# Mutating a nanobody against a Clostridia ribosomal protein domain

The target is a ribosomal protein eL8/eL30/eS12/Gadd45 domain-containing protein from Clostridia.

Target sequence: MEIKNNTRLYGMLGFAMRAGRVIIGTEIVCSSMSRRGKDSPKLVLVSFTASAGTKKKVLTKSEFYHIDCIVIDIDSGELGRLLGKTYAPTVIAITDERFADEIKRAIGSDNQGGDQ

Starting nanobody, numbered sequentially rather than by an antibody scheme: EVQLQASGGGFVQPGGSLRLSCAASGSTSGIFAMGWFRQAPGKEREFVSAIMLDSSGYSYYADSVKGRFTISRDNSKNTVYLQMNSLRAEDTATYYCAPFRDSSPGEIYDYWGQGTQVTVSS

Structure prediction before any mutation:
Amino acid sequence: MEIKNNTRLYGMLGFAMRAGRVIIGTEIVCSSMSRRGKDSPKLVLVSFTASAGTKKKVLTKSEFYHIDCIVIDIDSGELGRLLGKTYAPTVIAITDERFADEIKRAIGSDNQGGDQ
Amino acid sequence: EVQLQASGGGFVQPGGSLRLSCAASGSTSGIFAMGWFRQAPGKEREFVSAIMLDSSGYSYYADSVKGRFTISRDNSKNTVYLQMNSLRAEDTATYYCAPFRDSSPGEIYDYWGQGTQVTVSS
Repeated sequence: MEIKNNTRLYGMLGFAMRAGRVIIGTEIVCSSMSRRGKDSPKLVLVSFTASAGTKKKVLTKSEFYHIDCIVIDIDSGELGRLLGKTYAPTVIAITDERFADEIKRAIGSDNQGGDQ
Repeated sequence: EVQLQASGGGFVQPGGSLRLSCAASGSTSGIFAMGWFRQAPGKEREFVSAIMLDSSGYSYYADSVKGRFTISRDNSKNTVYLQMNSLRAEDTATYYCAPFRDSSPGEIYDYWGQGTQVTVSS
């Protein structure tokens, strides 16, 4: 029996995507971290299925630029479907602070608290 | 299932105002926000605004409408309003309301109700 569905997180990701507040792709997200302003990343999410190298690179870069980064319990195939894509992205960023706050809240309320 | 009814569209001159309403009926379980999208002829549907249905009532706006549009909700009814001020020709579109709800893998909940036409023309 599956008990790990975070239905609010899925809903919030779809909301953020339809609101145009999501950057998709490892390279695009990483290159955008040095930017400042309203379109810069506010929260980075990494699929648990990302390679160890991708996770390390993205977490390290996010820490350098003081951007919250969370590894999420969503595989890249499912993440792609949620975002309406035909490919399987492993890294996305939320570019709006309030969407980011709501997404972090959804992760925290459904999880037992993971490292960040 | 939820049913959404959008209303309040019309013809206005540039600079004018309109107020759209979205009334929800039926099952509202799991809906955490409601919002507005618009679609101009030949264009894809785009996000306009949304409001959280929790006690925060936090509101989100597309950059193109920020400062001109205000979303709000009725405390005693399942109704959300979009006050549109300083309307411009580019605001001309069919406006749709949609719920945002808790989702499961494989669930699709994209379109709700009929839209209401807003036409801004001199």

All structures and outcomes here are computed rather than measured, and real binding may differ.

## Trial 1: Asp102 to Gly

Mutating Asp102 to Gly in the binder's CDR3 scores far below the starting design, which remains the incumbent. Asp102 lies against target Thr7 and Arg8 and forms a salt bridge with the arginine. With glycine, no reliable placement of the binder emerges. Lost charge pairing and a looser loop may both contribute.

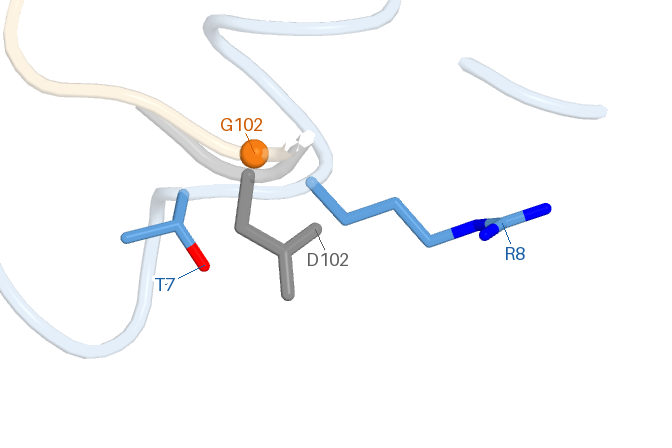
Binder Asp102 to Gly, with the old side chain in gray, the new residue in orange and target Thr7 and Arg8 in blue. These views use one predicted model apiece and draw its polar contacts as dashes; the text goes by what most predictions agree on, which may be fewer bonds.

## Trial 2: Ser103 to Leu

Ser103 to Leu, also in CDR3, is predicted to improve binding and becomes the incumbent. Leucine keeps serine's backbone hydrogen bond to target Thr7 and its contact with Tyr10, and also reaches Gly11. A glycine leaves a helix surface exposed, and the larger nonpolar side chain plausibly covers it better. Elsewhere, binder Ser56 gains a hydrogen bond to target Arg98, while binder Asp110 loses its salt bridge to target Arg18.

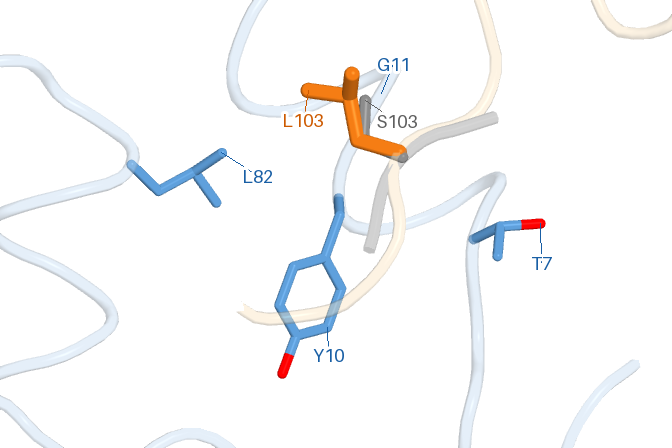
Binder Ser103 to Leu beside target Thr7, Tyr10, Gly11 and Leu82.

## Trial 3: Tyr58 to Glu

With Tyr58 to Glu in CDR2, predicted affinity decreases. The tyrosine rests against target Arg98. Glutamate forms a salt bridge there instead, but sits near the negative charge of target Glu102. Repulsion and the loss of the ring probably outweigh the new pairing.

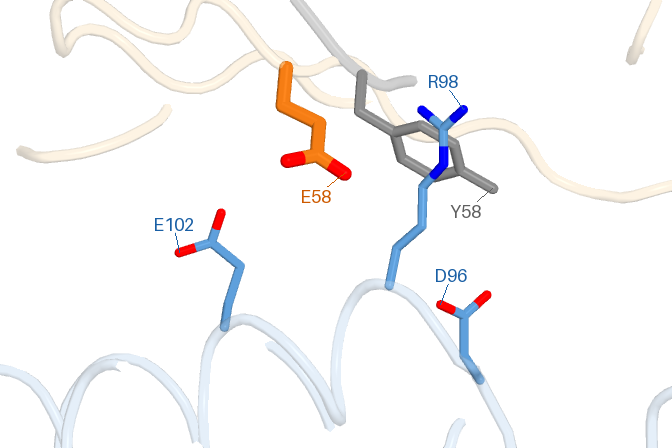
Binder Tyr58 to Glu with target Asp96, Arg98 and Glu102.

## Trial 4: Phe32 to Val

Phe32 to Val in CDR1 comes out far behind in the prediction. Phenylalanine spans Arg8, Gly11, Met12 and Phe15 along a target helix, whereas valine contacts only Thr7, and the binder shifts. The short, branched side chain seems unable to cover this surface.

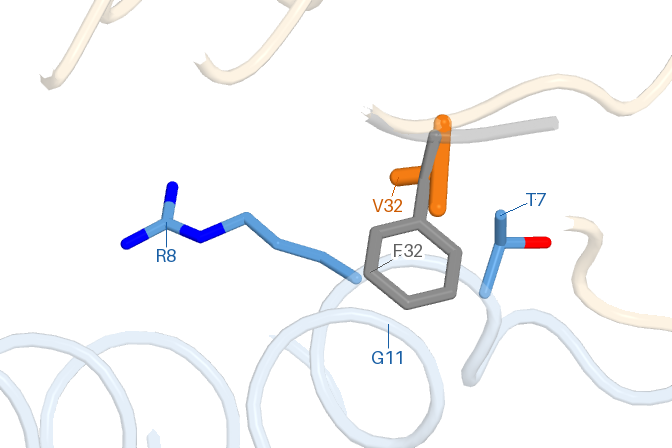
Binder Phe32 to Val near target Thr7, Arg8 and Gly11, with the old binder superimposed on the new pose.

## Trial 5: Phe100 to Tyr

The predicted effect of Phe100 to Tyr in CDR3 is strongly negative. Both rings contact target Phe15 and Arg18, so the contacts do not explain the drop. The added hydroxyl may be costly to bury.

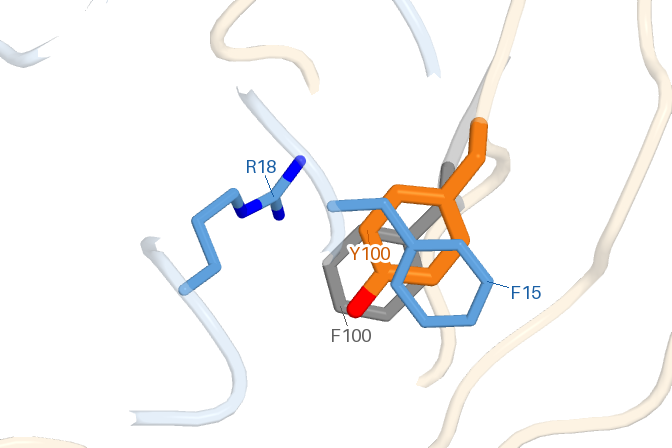
Binder Phe100 to Tyr beside target Phe15 and Arg18.

## Trial 6: Phe32 to Tyr

Phe32 to Tyr scores far below the incumbent. The new ring still meets target Arg8, Gly11 and Met12 and adds hydrogen bonds to the backbone of the latter two, but loses contact with Phe15. Accommodating the hydroxyl may displace the ring, at a cost the hydrogen bonds do not repay.

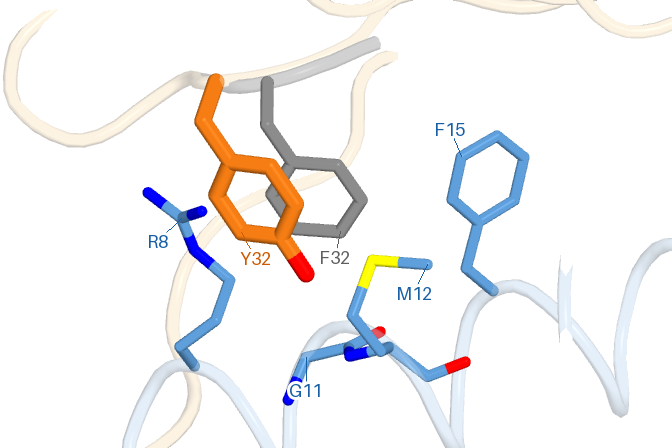
Binder Phe32 to Tyr with target Arg8, Gly11, Met12 and Phe15.

## Trial 7: Arg101 to Ser

Predicted affinity decreases sharply with Arg101 to Ser in CDR3. Arginine only grazes target Gly11, and serine makes no consistent contact. Yet the binder moves, and its Leu103 loses both the backbone bond to target Thr7 and the contact with Tyr10. Arg101 may therefore support the shape of the loop.

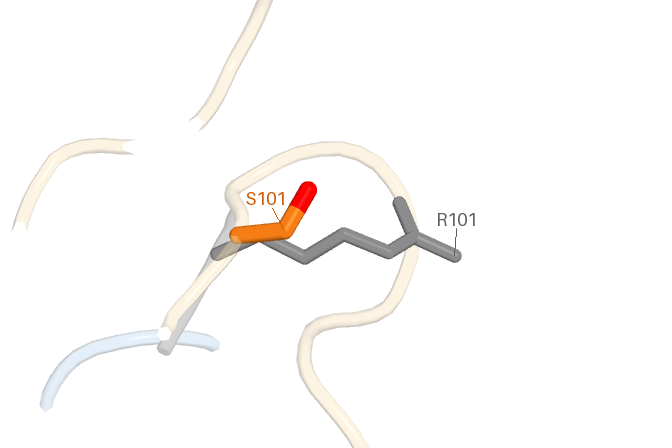
Binder Arg101 to Ser, with no target residue near enough to show.

## Trial 8: Leu103 to Pro

Leu103 to Pro is predicted to impair binding severely. Proline retains the contact with target Tyr10 but gives up Gly11 and the backbone hydrogen bond to Thr7. It has no amide hydrogen and restricts backbone geometry, either of which could break that bond.

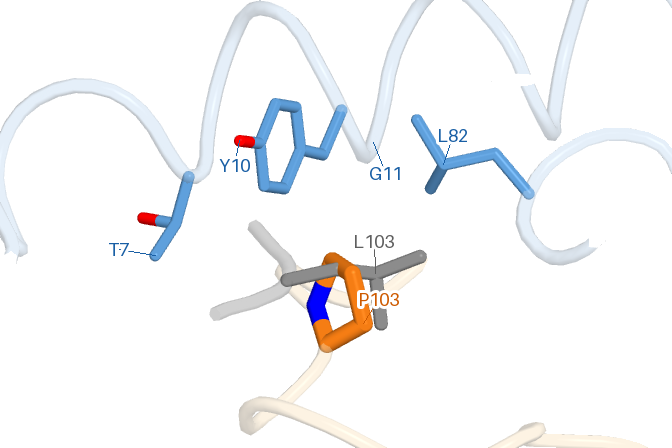
Binder Leu103 to Pro near target Thr7, Tyr10, Gly11 and Leu82.

## Trial 9: Leu103 to Tyr

Leu103 to Tyr comes out behind in the prediction. The backbone bond to target Thr7 and the contact with Tyr10 survive, but the side chain meets Leu82 in place of Gly11. A long, flat ring appears to fit against the helix less well than leucine does.

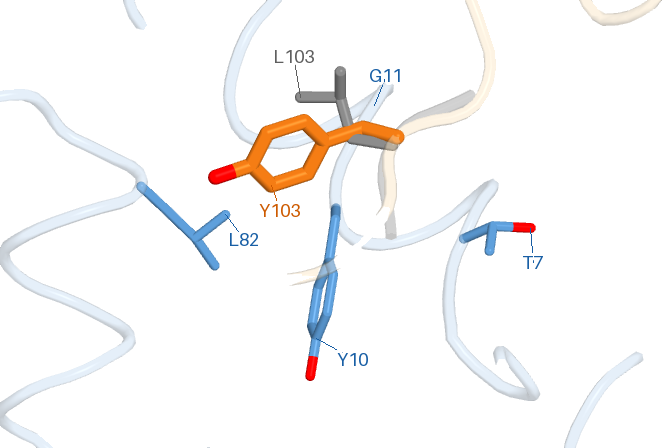
Binder Leu103 to Tyr with target Thr7, Tyr10, Gly11 and Leu82.

## Trial 10: Phe32 to Trp

For Phe32 to Trp, the predicted effect is strongly negative. Tryptophan touches target Arg8, Gly11, Met12 and Phe15 just as phenylalanine does, so the local contacts offer no explanation. Binder Tyr61 loses its backbone hydrogen bond to target Arg21, hinting that the extra bulk disturbs the fit elsewhere.

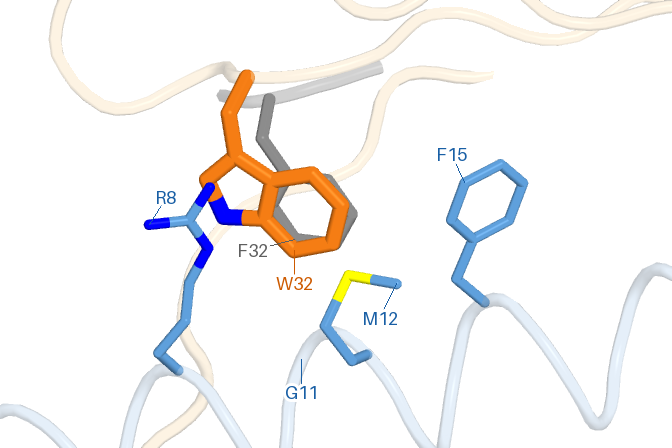
Binder Phe32 to Trp beside target Arg8, Gly11, Met12 and Phe15.

## Trial 11: Gly106 to Val

Gly106 to Val in CDR3 scores below the incumbent. Glycine brushes target Glu78, while valine finds no lasting partner, although neighboring binder Pro105 now reaches Glu78. The cost may lie within the loop, since valine disfavors backbone angles open to glycine.

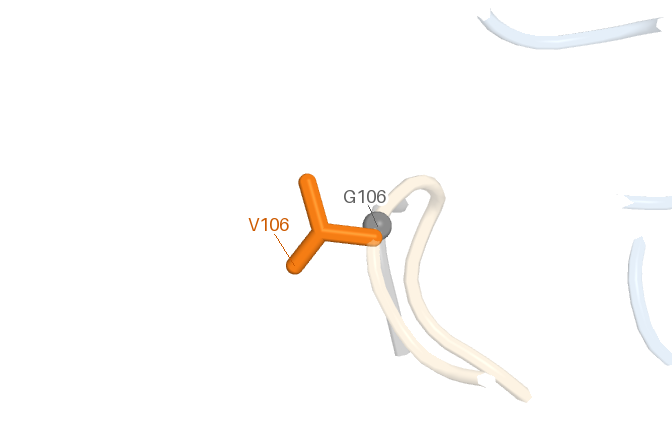
Binder Gly106 to Val, with no target residue within drawing range.

## Trial 12: Pro105 to Leu

Pro105 to Leu in CDR3 leaves predicted affinity essentially unchanged, and the incumbent keeps proline. Both residues contact target Tyr10, and leucine adds Glu78, while binder Ser56 loses its hydrogen bond to target Arg98. These changes may cancel, or may simply matter little.

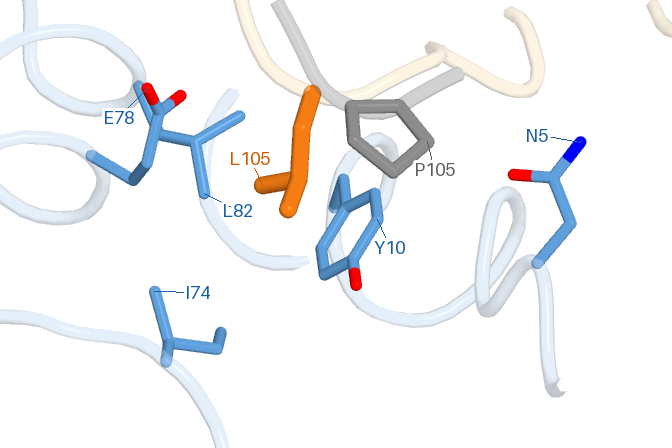
Binder Pro105 to Leu among target Asn5, Tyr10, Ile74, Glu78 and Leu82.

## Trial 13: Leu103 to Asn

Leu103 to Asn falls far behind in the prediction. Asparagine touches target Thr7 but loses the backbone bond to it, along with the contacts to Tyr10 and Gly11. Binder Phe100 also parts from target Arg18. Asparagine is close to leucine in size, so its polar amide is the likely mismatch.

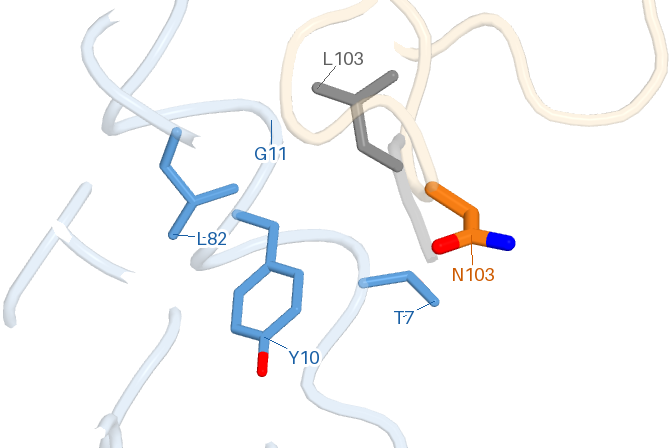
Binder Leu103 to Asn near target Thr7, Tyr10, Gly11 and Leu82.

## Trial 14: Asp102 to Thr

Asp102 to Thr is predicted to impair binding. Threonine still lies against target Thr7 and Arg8 but cannot form the salt bridge, and binder Phe32 loses its own contact with Arg8. Together with the larger drop for glycine, this suggests that both charge and side-chain packing contribute.

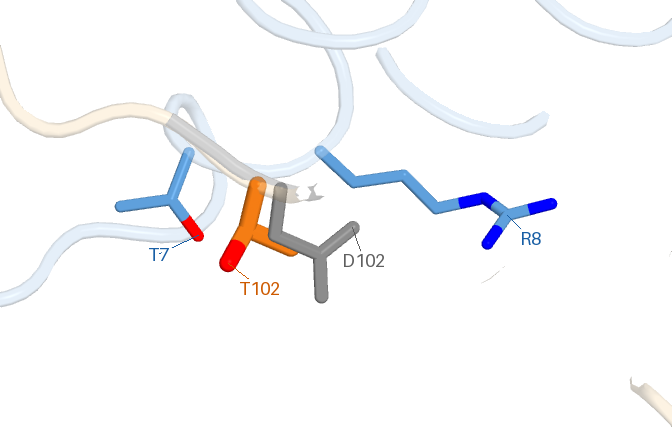
Binder Asp102 to Thr beside target Thr7 and Arg8.

## Trial 15: Phe100 to Leu

Predicted affinity decreases with Phe100 to Leu. Leucine keeps the contact with target Phe15 but no longer reaches Arg18. An aromatic face can lie against arginine's charged group, which may be why the smaller aliphatic side chain is an incomplete substitute.

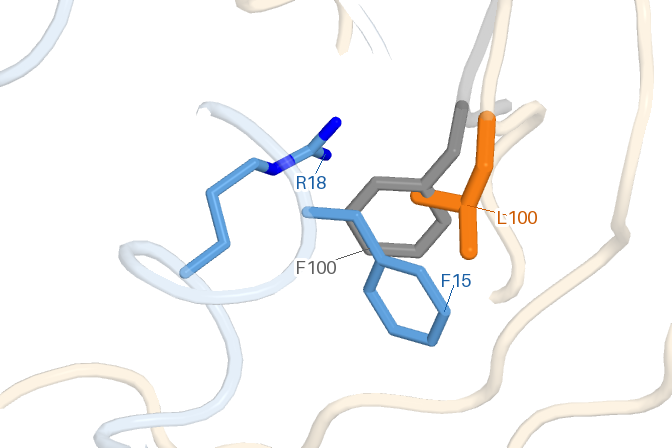
Binder Phe100 to Leu with target Phe15 and Arg18.

## Trial 16: Tyr58 to Phe

Tyr58 to Phe scores far above the incumbent and is carried forward alongside Leu103. Where tyrosine contacts only target Arg98, phenylalanine settles among Met12, Phe15, Arg98, Phe99 and Glu102. Removing the hydroxyl plausibly lets the ring enter this largely nonpolar patch between helices.

The whole binder shifts as well. Its Phe47 now meets target Phe15, and its Met52 meets target Met12. Binder Phe32 trades target Arg8 and Met12 for Gly14, and binder Ala33 leaves target Phe15.

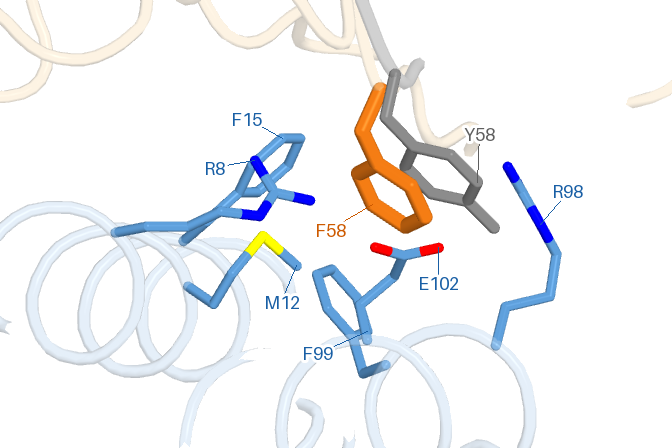
Binder Tyr58 to Phe among target Arg8, Met12, Phe15, Arg98, Phe99 and Glu102, with the old binder superimposed on the new pose.

## Trial 17: Phe100 to Tyr

Phe100 to Tyr, now made on the incumbent carrying Phe58, has a strongly negative predicted effect. Phenylalanine rests on target Phe15 and Arg18, whereas the mutant complex is too uncertain for contacts to be assigned. The hydroxyl is thus disfavored in both backgrounds.

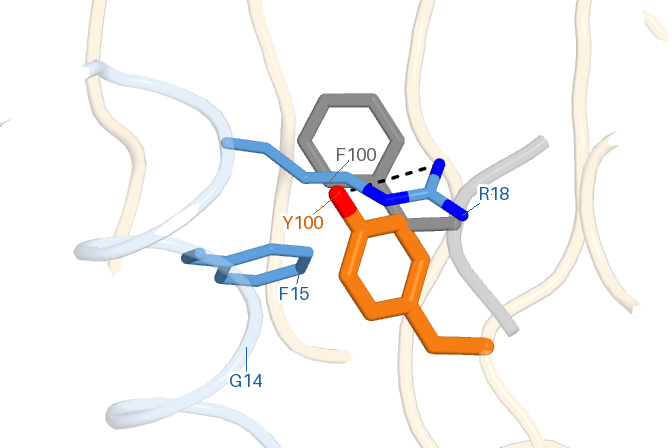
Binder Phe100 to Tyr near target Gly14, Phe15 and Arg18.

## Trial 18: Ile51 to Gln

Ile51 to Gln in CDR2 scores about level with the incumbent, so isoleucine stays. Either residue makes only glancing contact with target Phe15, which probably explains why the change in polarity matters little.

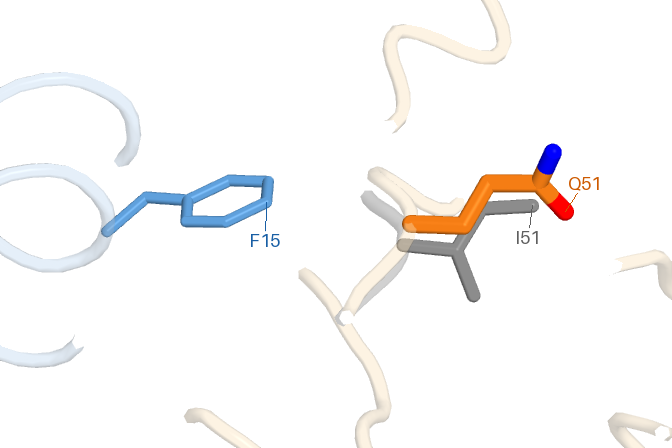
Binder Ile51 to Gln beside target Phe15.

## The final design

The best design carries Ser103 to Leu and Tyr58 to Phe. It scores far above the starting nanobody, and its interface is predicted with confidence.

Final sequence: EVQLQASGGGFVQPGGSLRLSCAASGSTSGIFAMGWFRQAPGKEREFVSAIMLDSSGFSYYADSVKGRFTISRDNSKNTVYLQMNSLRAEDTATYYCAPFRDLSPGEIYDYWGQGTQVTVSS

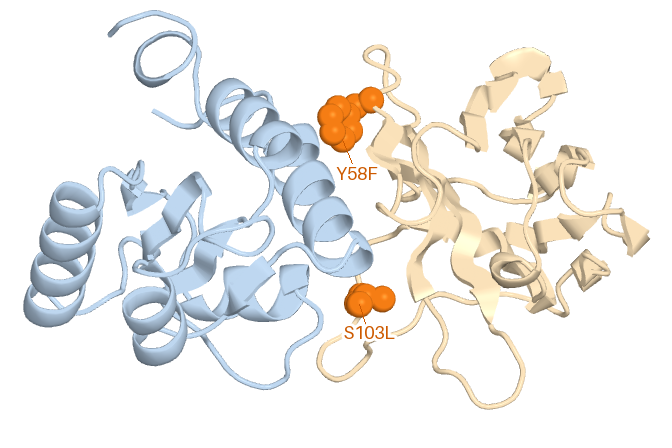
The final complex, with the target in pale blue, the binder in pale orange and the side chains of binder Phe58 and Leu103 as orange spheres.

## What this target wants from a binder

The predictions favor a nonpolar core around target Phe15, supplied by binder Phe32, Phe47, Ala50, Met52, Phe58, Tyr60 and Phe100. At positions 32, 58 and 100, phenylalanine comes out ahead of every alternative tried. At 103, they favor a medium-sized nonpolar residue, leucine, although its contacts with target Thr7, Tyr10 and Gly11 are not among the main ones in the final pose.

Around this core, acidic binder residues meet basic target residues in the final model: Asp54 pairs with Arg8, Asp63 with Arg21 and Lys38, Asp102 now with Arg81, and Asp110 with Arg18. Of these, only Asp102 is tested by mutation, and only in the earlier pose.

The predictions disfavor hydroxyls on the rings at binder positions 32, 58 and 100, a smaller or bulkier residue at 32, a negative charge at 58, and proline, asparagine or tyrosine at 103. They also favor keeping Arg101 and Gly106, which may shape CDR3. Here, a new hydrogen bond or salt bridge is not expected to compensate for lost nonpolar fit.